# A nanobody against a Paraburkholderia DUF971 protein

Target, a DUF971 domain-containing protein from Paraburkholderia: MNSPRHIEVDQRARTLTLHWPDGATQRIAHRLLRQICPCSECKRHRLEGAEPVVPDDIAVLEIHPAGYGAQLRFSDGHERGIFPWAFLERLQAGDGHIDVRGEPKQ

Starting nanobody (VHH): EVQLVESGGGLVQPGGSLRLSCVGSGRAYWYILVGWYRQAPGQEPEFLARILVDGATNYADSVKGRFTISRDLAKSTVYLQMDYLKPEDTAVYYCNALLLANMEDAWGQGTQVTVSS

Computed backbone of the complex, before any changes:
């Protein structure tokens, strides 16, 4: 499993920076992380068609690595999301992890 | 069920332009990212461009400066503007979305682009 060797939280710039073992540096906005939170409550709201309201000034306050990913605590009190490392890695990857010949499901 | 439909492909002369559209529909269509890929016969699929839900974009070096990804959120549509087309751009073009609701990929059926003098 590929995981970052170092993570920086910049609350003023509102970015999370991941340093991957291959030397790649990935920067993700805190607001984006809150928008895409994978917790069961957020998933349920999206499946019900509700668009969550994310404050413009949302910030990541804490990050707690949890083996396969990281738990993030946000300034709006939201703290139940665990973001898998593989999921975060896909946000910047342009390099062919998606096999077009695998045919999309109908 | 989320469906993606590509359109805008066709036959164009070298140096011409095309605008591809990828229209998303279905219950709970929200994406983390939408990307464009192409595959020519006998070739591996090639990533071209992506746009994330926050609007950030990335491009493959092979198309940077010639292709532009954009979106119209009200129409659930992502576009690929392709300028200065060359015969080597001939391929089937696919859009892909990484869906926010289930973290799975959705793919369009593809649209043929042929660049020929």
């Amino acid at each position: 499993m590929n995981s970052p060797r170092h993570i920086e939280v910049d609350q003023r710039a509102r970015t999370l920076t991941l340093h991957w073992p291959d030397g790649a540096t990935q920067r993700i906005a805190h607001r984006l992380l809150r928008q895409i939170c994978p917790c069961s409550e957020c998933k349920r709201h999206r499946l019900e068609g509700a668009e969550p309201v994310v404050p413009d000034d949302i910030a990541v306050l804490e990050i707690h690595p949890a083996g396969y990913g990281a738990q993030l605590r946000f300034s709006d009190g939201h703290e139940r999301g665990i973001f898998p490392w593989a999921f975060l890695e896909r946000l910047q990857a342009g390099d062919g992890h998606i096999d077009v010949r695998g045919e999309p499901k109908q | 069920e989320v469906q993606l439909v590509e359109s805008g492909g066709g036959l164009v002369q070298p140096g011409g332009s095309l605008r591809l559209s990828c229209v998303g529909s279905g219950r709970a269509y929200w994406y983390i990212l939408v990307g464009w890929y192409r595959q020519a016969p006998g070739q591996e699929p090639e990533f071209l461009a992506r746009i994330l839900v926050d609007g950030a974009t990335n491009y493959a070096d092979s198309v940077k400066g010639r292709f532009t990804i954009s979106r119209d959120l009200a129409k659930s549509t992502v576009y690929l503007q392709m300028d200065y087309l060359k015969p080597e751009d001939t391929a089937v073009y696919y859009c892909n979305a990484l869906l926010l609701a289930n973290m799975e990929d959705a793919w369009g059926q593809g649209t043929q682009v042929t660049v020929s003098s």

The site included helical target residues Leu32, Ile36, Arg46, Leu47, Phe87 and Arg90, with loop residues such as Pro38 and Gln92. The nanobody met it through all three CDRs and part of its framework. Numbering ran sequentially along each chain, without an antibody scheme.

Nothing was measured: structures were predicted, and each outcome came from comparing computed interface scores. Every design mutated the incumbent, meaning the best nanobody so far.

## CDR1 and CDR3 around target Phe87

Design 1, Ile32Phe, had lower predicted affinity than the starting nanobody. In CDR1, Ile32 had rested against target Ile36 and Phe87, and with phenylalanine there the complex could not be placed reliably. The ring may have been too bulky for that space.

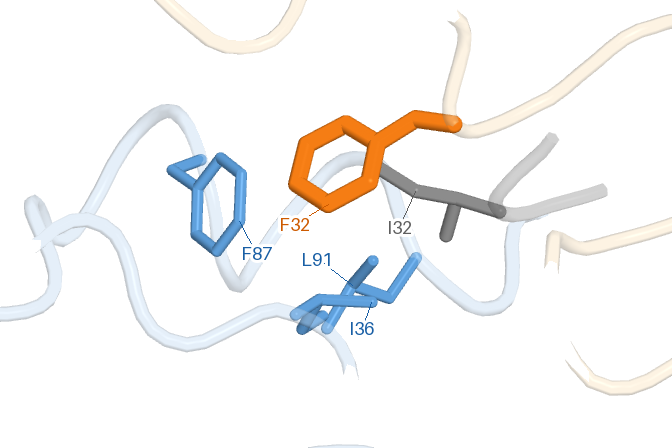
Ile32Phe beside target Ile36, Phe87 and Leu91, with the old side chain gray, the new one orange and target residues blue. These views use one predicted model apiece and draw its polar contacts as dashes; only those that persist from model to model count as bonds in the text.

Design 2, Leu33Phe/Leu98Phe, was superior by the score and became the incumbent. Leu33 in CDR1 had only grazed target Arg90, whereas Phe33 lay against Arg90 and Leu91. In CDR3, Phe98 kept the leucine's contact with target Arg90 and added Phe87. The pose shifted, and binder Arg50 gained a hydrogen bond to the target's Leu91 backbone. Aromatic faces suit both arginine and hydrophobic neighbors, which may explain the gain, though neither mutation was tested alone.

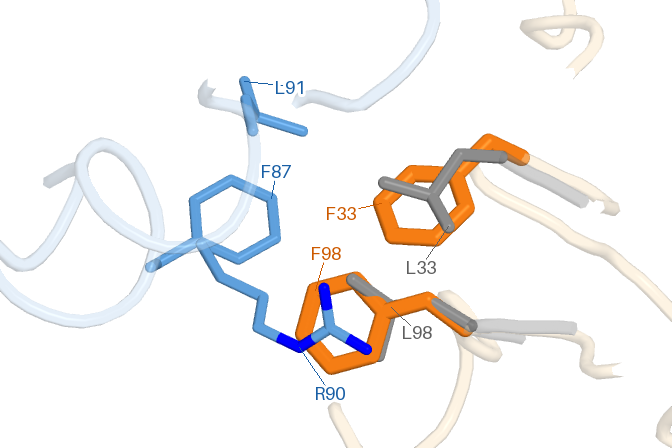
Leu33Phe and Leu98Phe with target Phe87, Arg90 and Leu91.

## CDR2 and the neighboring loops

Design 3, Val53Asn/Asp54Leu/Asn58Leu, was predicted to be very harmful. These CDR2 residues had made modest contacts: Val53 skimmed target Leu32, Gln35 and Ile36, Asp54 lay against target Leu32, and Asn58 met target Ala93. No dependable pose emerged, and the old contacts did not identify a culprit.

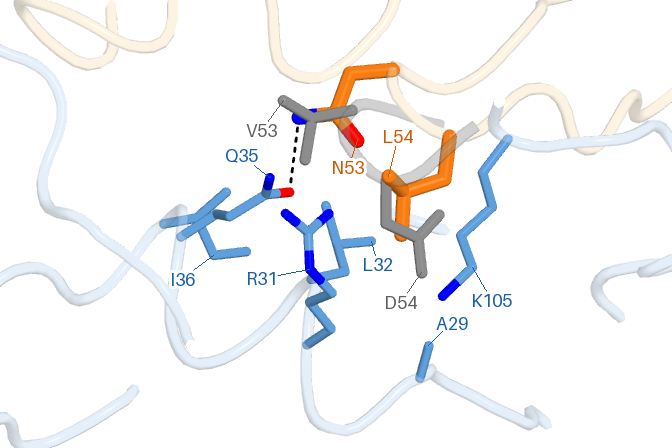
Val53Asn and Asp54Leu near target Leu32, Gln35 and Ile36.

With Phe33Asp/Phe98Trp, design 4 fell far below the incumbent. The two phenylalanines had together covered target Phe87, Arg90 and Leu91, and the variant had no trustworthy placement. Aspartate might have paired with the arginine, but it offered little to the hydrophobic residues, while tryptophan may have crowded them.

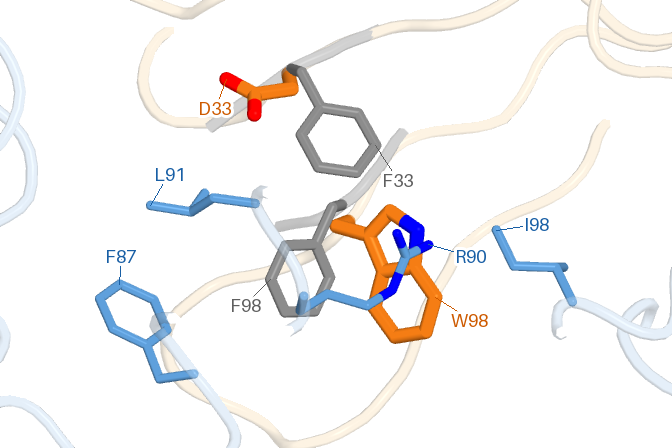
Phe33Asp and Phe98Trp laid onto the earlier pose, with target Phe87, Arg90, Leu91 and Ile98.

Predicted affinity was higher for design 5, Tyr29Glu/Val53Ile/Ala101Ile, which took over as incumbent. Tyr29 in CDR1 had lacked a steady partner, but Glu29 reached target Arg46. Ile53 settled against target Gln35, and Ile101 in CDR3 met target Leu47, where alanine had merely brushed Lys43. Binder Asn96 also gained a hydrogen bond to target Arg90. Longer aliphatic side chains and an acid near an arginine plausibly shared the benefit.

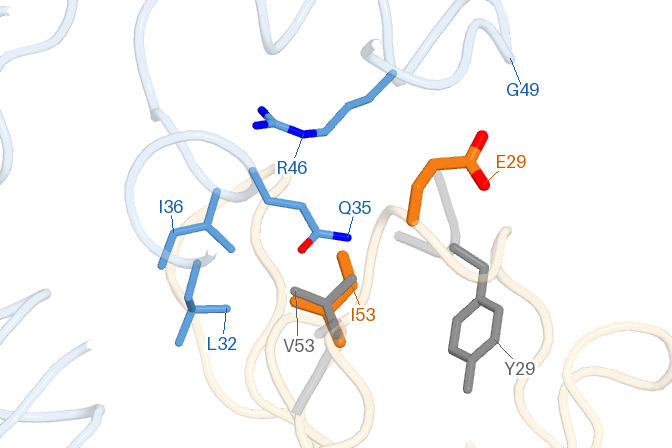
Tyr29Glu and Val53Ile with target Leu32, Gln35, Ile36, Arg46 and Gly49.

Design 6, Phe33Leu/Leu52Tyr/Met103Ile, was greatly inferior by the score. It removed the ring beside target Arg90 and Leu91, enlarged a CDR2 residue at the edge of target Leu32, and replaced the CDR3 methionine spanning target Pro38, Pro84 and Phe87. Its position on the target was uncertain. Leu33 had allowed a pose in the starting nanobody, so that reversion alone seemed an incomplete explanation.

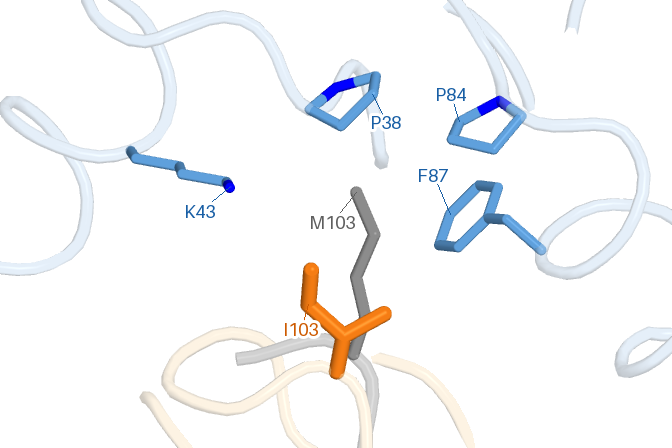
Met103Ile laid onto the earlier pose, with target Pro38, Lys43, Pro84 and Phe87.

## Around target Arg90

Phe33Thr/Leu52Ile/Asp105Gln, design 7, had much lower predicted affinity. Threonine replaced the ring against target Arg90 and Leu91, isoleucine altered a marginal contact with target Leu32, and glutamine removed the CDR3 charge that had formed a salt bridge with Arg90. No reliable complex resulted, perhaps because the arginine lost two partners at once.

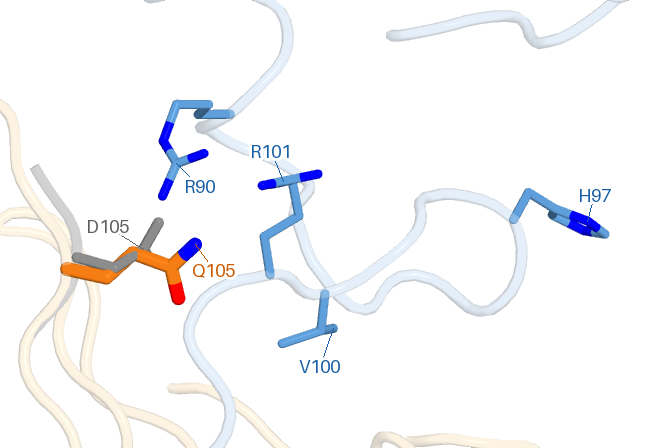
Asp105Gln with target Arg90, His97, Val100 and Arg101.

Design 8 carried only Asp105Asn and was also predicted to be severely harmful. The salt bridge with target Arg90 dwindled to a faint touch, and binder Phe33 and Asn96 lost their contacts with that arginine too. Asparagine has nearly the shape of aspartate without its charge, so the charge probably held Arg90 where its other partners could reach it.

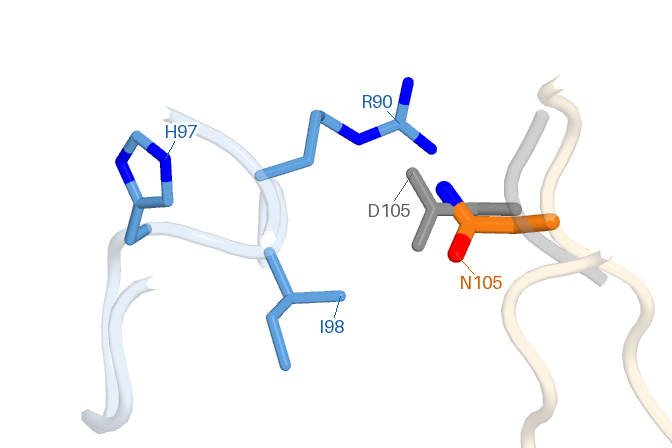
Asp105Asn with target Arg90, His97 and Ile98.

## Target Ile36, Arg46 and their surroundings

The score put design 9, Glu29Phe/Ile32Ala, far behind the incumbent. Glu29 had contacted target Arg46, and Ile32 had touched target Ile36 and Phe87. Without a credible pose, the loss of the acid could not be separated from the loss of hydrophobic bulk.

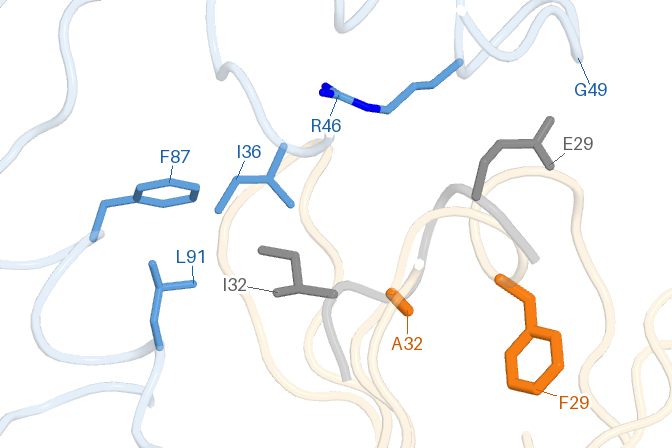
Glu29Phe and Ile32Ala with target Ile36, Arg46, Gly49, Phe87 and Leu91.

Design 10, Trp30Gly/Met103Leu, lowered predicted affinity. Trp30 in CDR1 had hydrogen-bonded to the target's Arg46 backbone and leaned on Leu47, and glycine kept neither contact. Leu103 retained target Phe87 but lost Pro38 and Pro84. Binder Arg27 gained a salt bridge with target Glu51, apparently too little compensation for the reduced coverage.

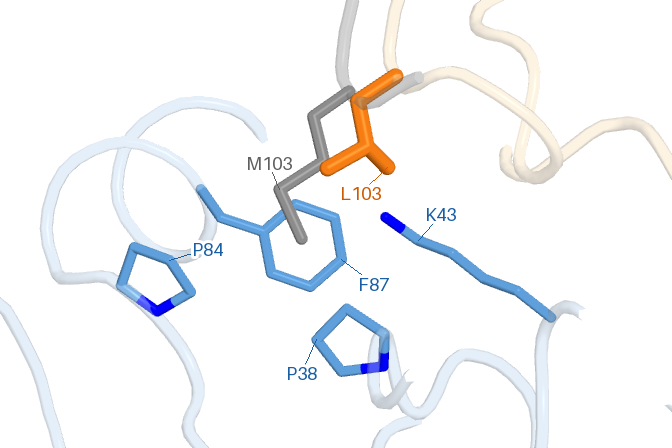
Met103Leu with target Pro38, Lys43, Pro84 and Phe87.

Glu29Asp/Asn58Tyr made design 11 inferior by the score. The shorter Asp29 no longer held target Arg46, while Tyr58 traded contact with target Ala93 for a glancing one with Leu91. The pose moved, and binder Trp30 lost its hydrogen bond to the target's Arg46 backbone. Keeping the charge at position 29 did not preserve the contact, suggesting that reach mattered.

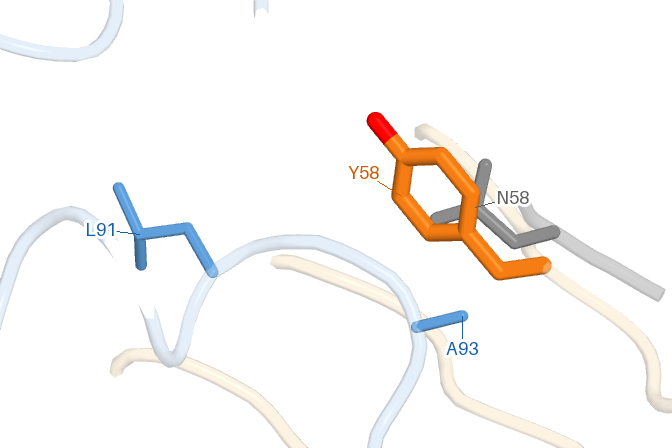
Asn58Tyr with target Leu91 and Ala93.

Design 12, Glu29Lys/Ile53Glu/Met103Glu, was predicted to bind far more weakly. It reversed the charge beside target Arg46 and put acids where Ile53 had met target Gln35 and Met103 had met Pro38, Pro84 and Phe87. The pose was unresolved. Repulsion between binder Lys29 and target Arg46 was one possible cause among the three changes.

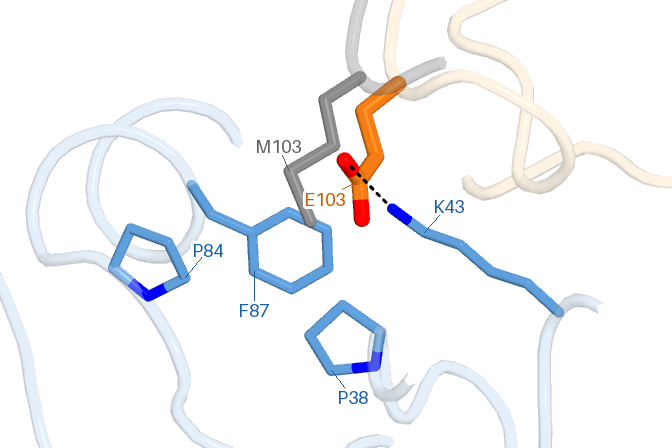
Met103Glu with target Pro38, Lys43, Pro84 and Phe87.

Ile32Leu alone, design 13, was predicted to be helpful and became the incumbent. Binder Leu32 kept target Ile36 but exchanged Phe87 for Leu91. Binder Arg50 added hydrogen bonds to the target backbone at Arg90 and Gln92, while binder Glu29 moved from target Arg46 toward Glu51. Since leucine and isoleucine are the same size, moving the branch point probably let the surfaces settle together better.

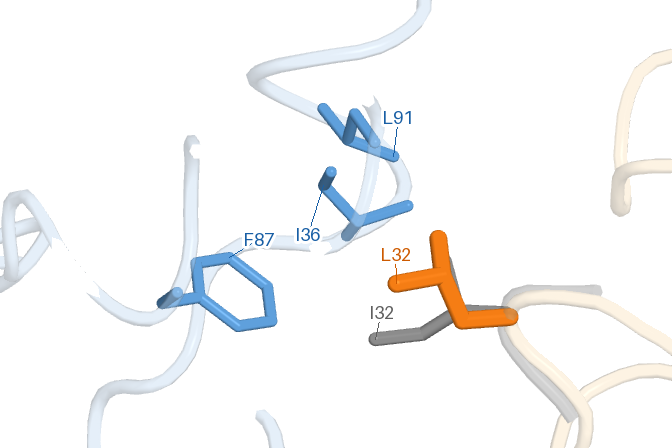
Ile32Leu with target Ile36, Phe87 and Leu91.

## CDR3 and the CDR2 edge

Design 14, Asn58Ile/Leu100Phe/Asp105Pro, scored as far inferior. Asn58 had touched target Ala93, Leu100 in CDR3 had sat among target Ile36, Arg46 and Phe87, and Asp105 had paired with target Arg90. No convincing arrangement was found. Losing the salt bridge could have sufficed, given design 8, though the other mutations may have contributed.

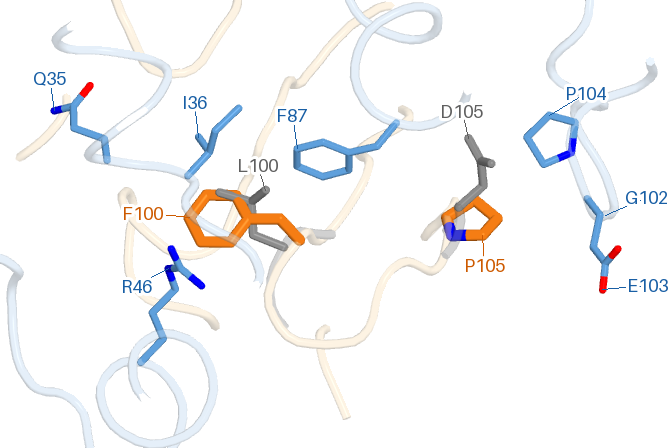
Leu100Phe and Asp105Pro with target Gln35, Ile36, Arg46, Phe87 and Pro104.

Predicted affinity dropped steeply in design 15, Arg27Phe/Leu32Ile/Leu100Phe. Arg27 in CDR1 had formed a salt bridge with target Glu51, whereas Phe27 found no lasting partner. Ile32 returned to target Ile36 and Phe87. Phe100 spread across target Ile36, Cys37, Pro38, Lys43 and Arg46 but left Phe87. The pose shifted and binder Trp30 lost its hydrogen bond, so the ring's broader contact may have come at its neighbors' expense.

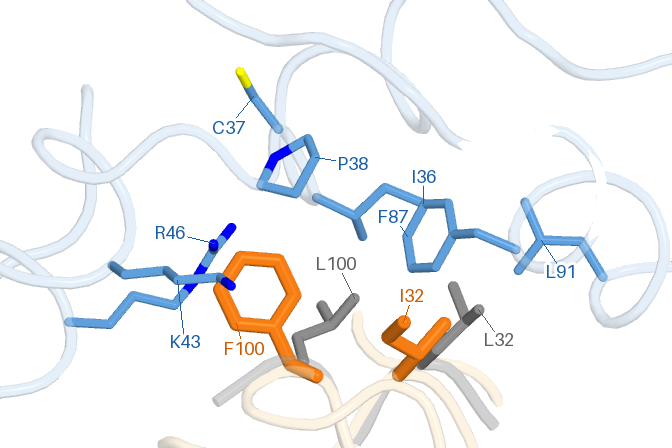
Leu32Ile and Leu100Phe with target Ile36, Cys37, Pro38, Lys43, Arg46, Phe87 and Leu91.

Design 16, Arg50Val/Asn58Asp/Ile101Tyr, was predicted to do great harm. Arg50 in CDR2 had hydrogen-bonded to the target backbone at Arg90, Leu91 and Gln92, which a valine side chain cannot do. The contacts of Asn58 with target Ala93 and Ile101 with target Leu47 were also at stake. The variant could not be positioned with certainty, and the lost hydrogen bonds were a plausible but unisolated cause.

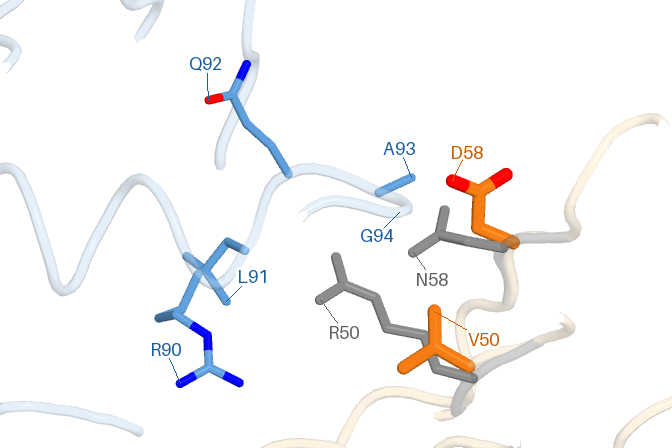
Arg50Val and Asn58Asp laid onto the earlier pose, with target Arg90, Leu91, Gln92, Ala93 and Gly94.

Leu32Ala/Ala56Thr/Met103Glu gave design 17 higher predicted affinity, and it replaced the incumbent. Glu103 kept the methionine's contacts with target Pro38, Lys43 and Phe87 and added a salt bridge with Lys43. Ala32 only brushed target Ile36 and Leu91, while binder Phe33 gained contact with Leu91. Position 56 in CDR2 had no steady partner before or after. The salt bridge was an appealing explanation, although no design isolated it. Ala32 and Glu103 had appeared in designs 9 and 12, so their value evidently depended on the surrounding sequence.

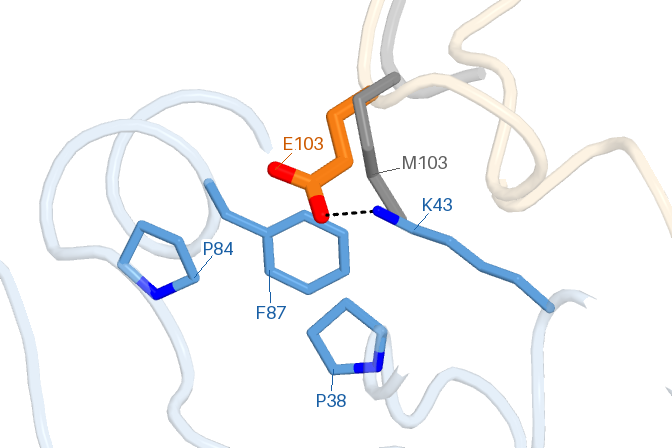
Met103Glu with target Pro38, Lys43, Pro84 and Phe87.

Design 18, Leu52Val, was predicted to be harmless, scoring about level with the incumbent, which stayed. Val52 made firmer contact with target Leu32 than the leucine had, but this peripheral change apparently mattered little.

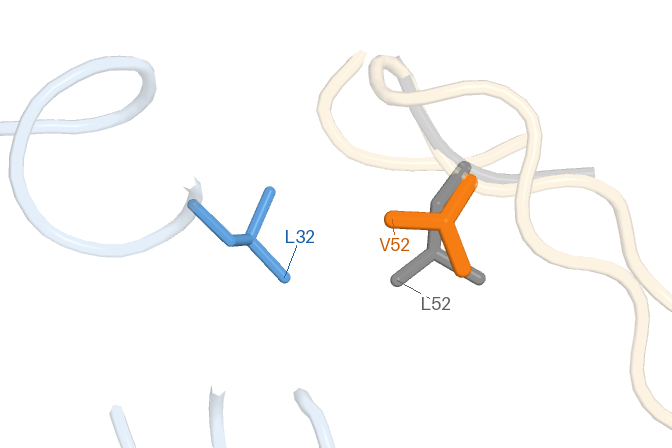
Leu52Val with target Leu32.

## The assembled interface

Design 17 was best overall, with a confidently modelled interface and much higher predicted affinity than the start. It carried Tyr29Glu, Ile32Ala, Leu33Phe, Val53Ile, Ala56Thr, Leu98Phe, Ala101Ile and Met103Glu.

Final nanobody: EVQLVESGGGLVQPGGSLRLSCVGSGRAEWYAFVGWYRQAPGQEPEFLARILIDGTTNYADSVKGRFTISRDLAKSTVYLQMDYLKPEDTAVYYCNAFLLINEEDAWGQGTQVTVSS

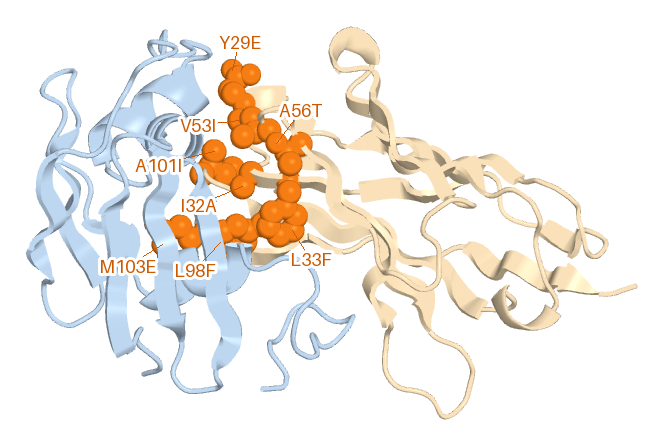
The final complex, with the target pale blue, the binder pale orange and side chains that differ from the start as orange spheres.

The predictions favored surrounding target Arg90 with an acid at binder position 105, a hydrogen-bonding Asn96, and phenylalanines at 33 and 98 that also covered target Leu91 and Phe87. The evidence for the acid was clearest, since even its neutral amide scored far worse.

Elsewhere, the favored binder kept Arg50 against the target's Leu91 backbone, Trp30 and Glu29 by target Arg46, and Leu100 between target Ile36 and Phe87. Isoleucines at 53 and 101 reached target Gln35 and Leu47. Position 103 suited a long, unbranched side chain, with glutamate able to pair with target Lys43. Position 32 accepted leucine or, in the right company, alanine.

The predictions argued against neutralizing Asp105 or putting phenylalanine at 32. Less certainly, because these mutations came in groups, they disfavored small polar residues at 33, phenylalanine at 100, and removal of Trp30 or Arg50.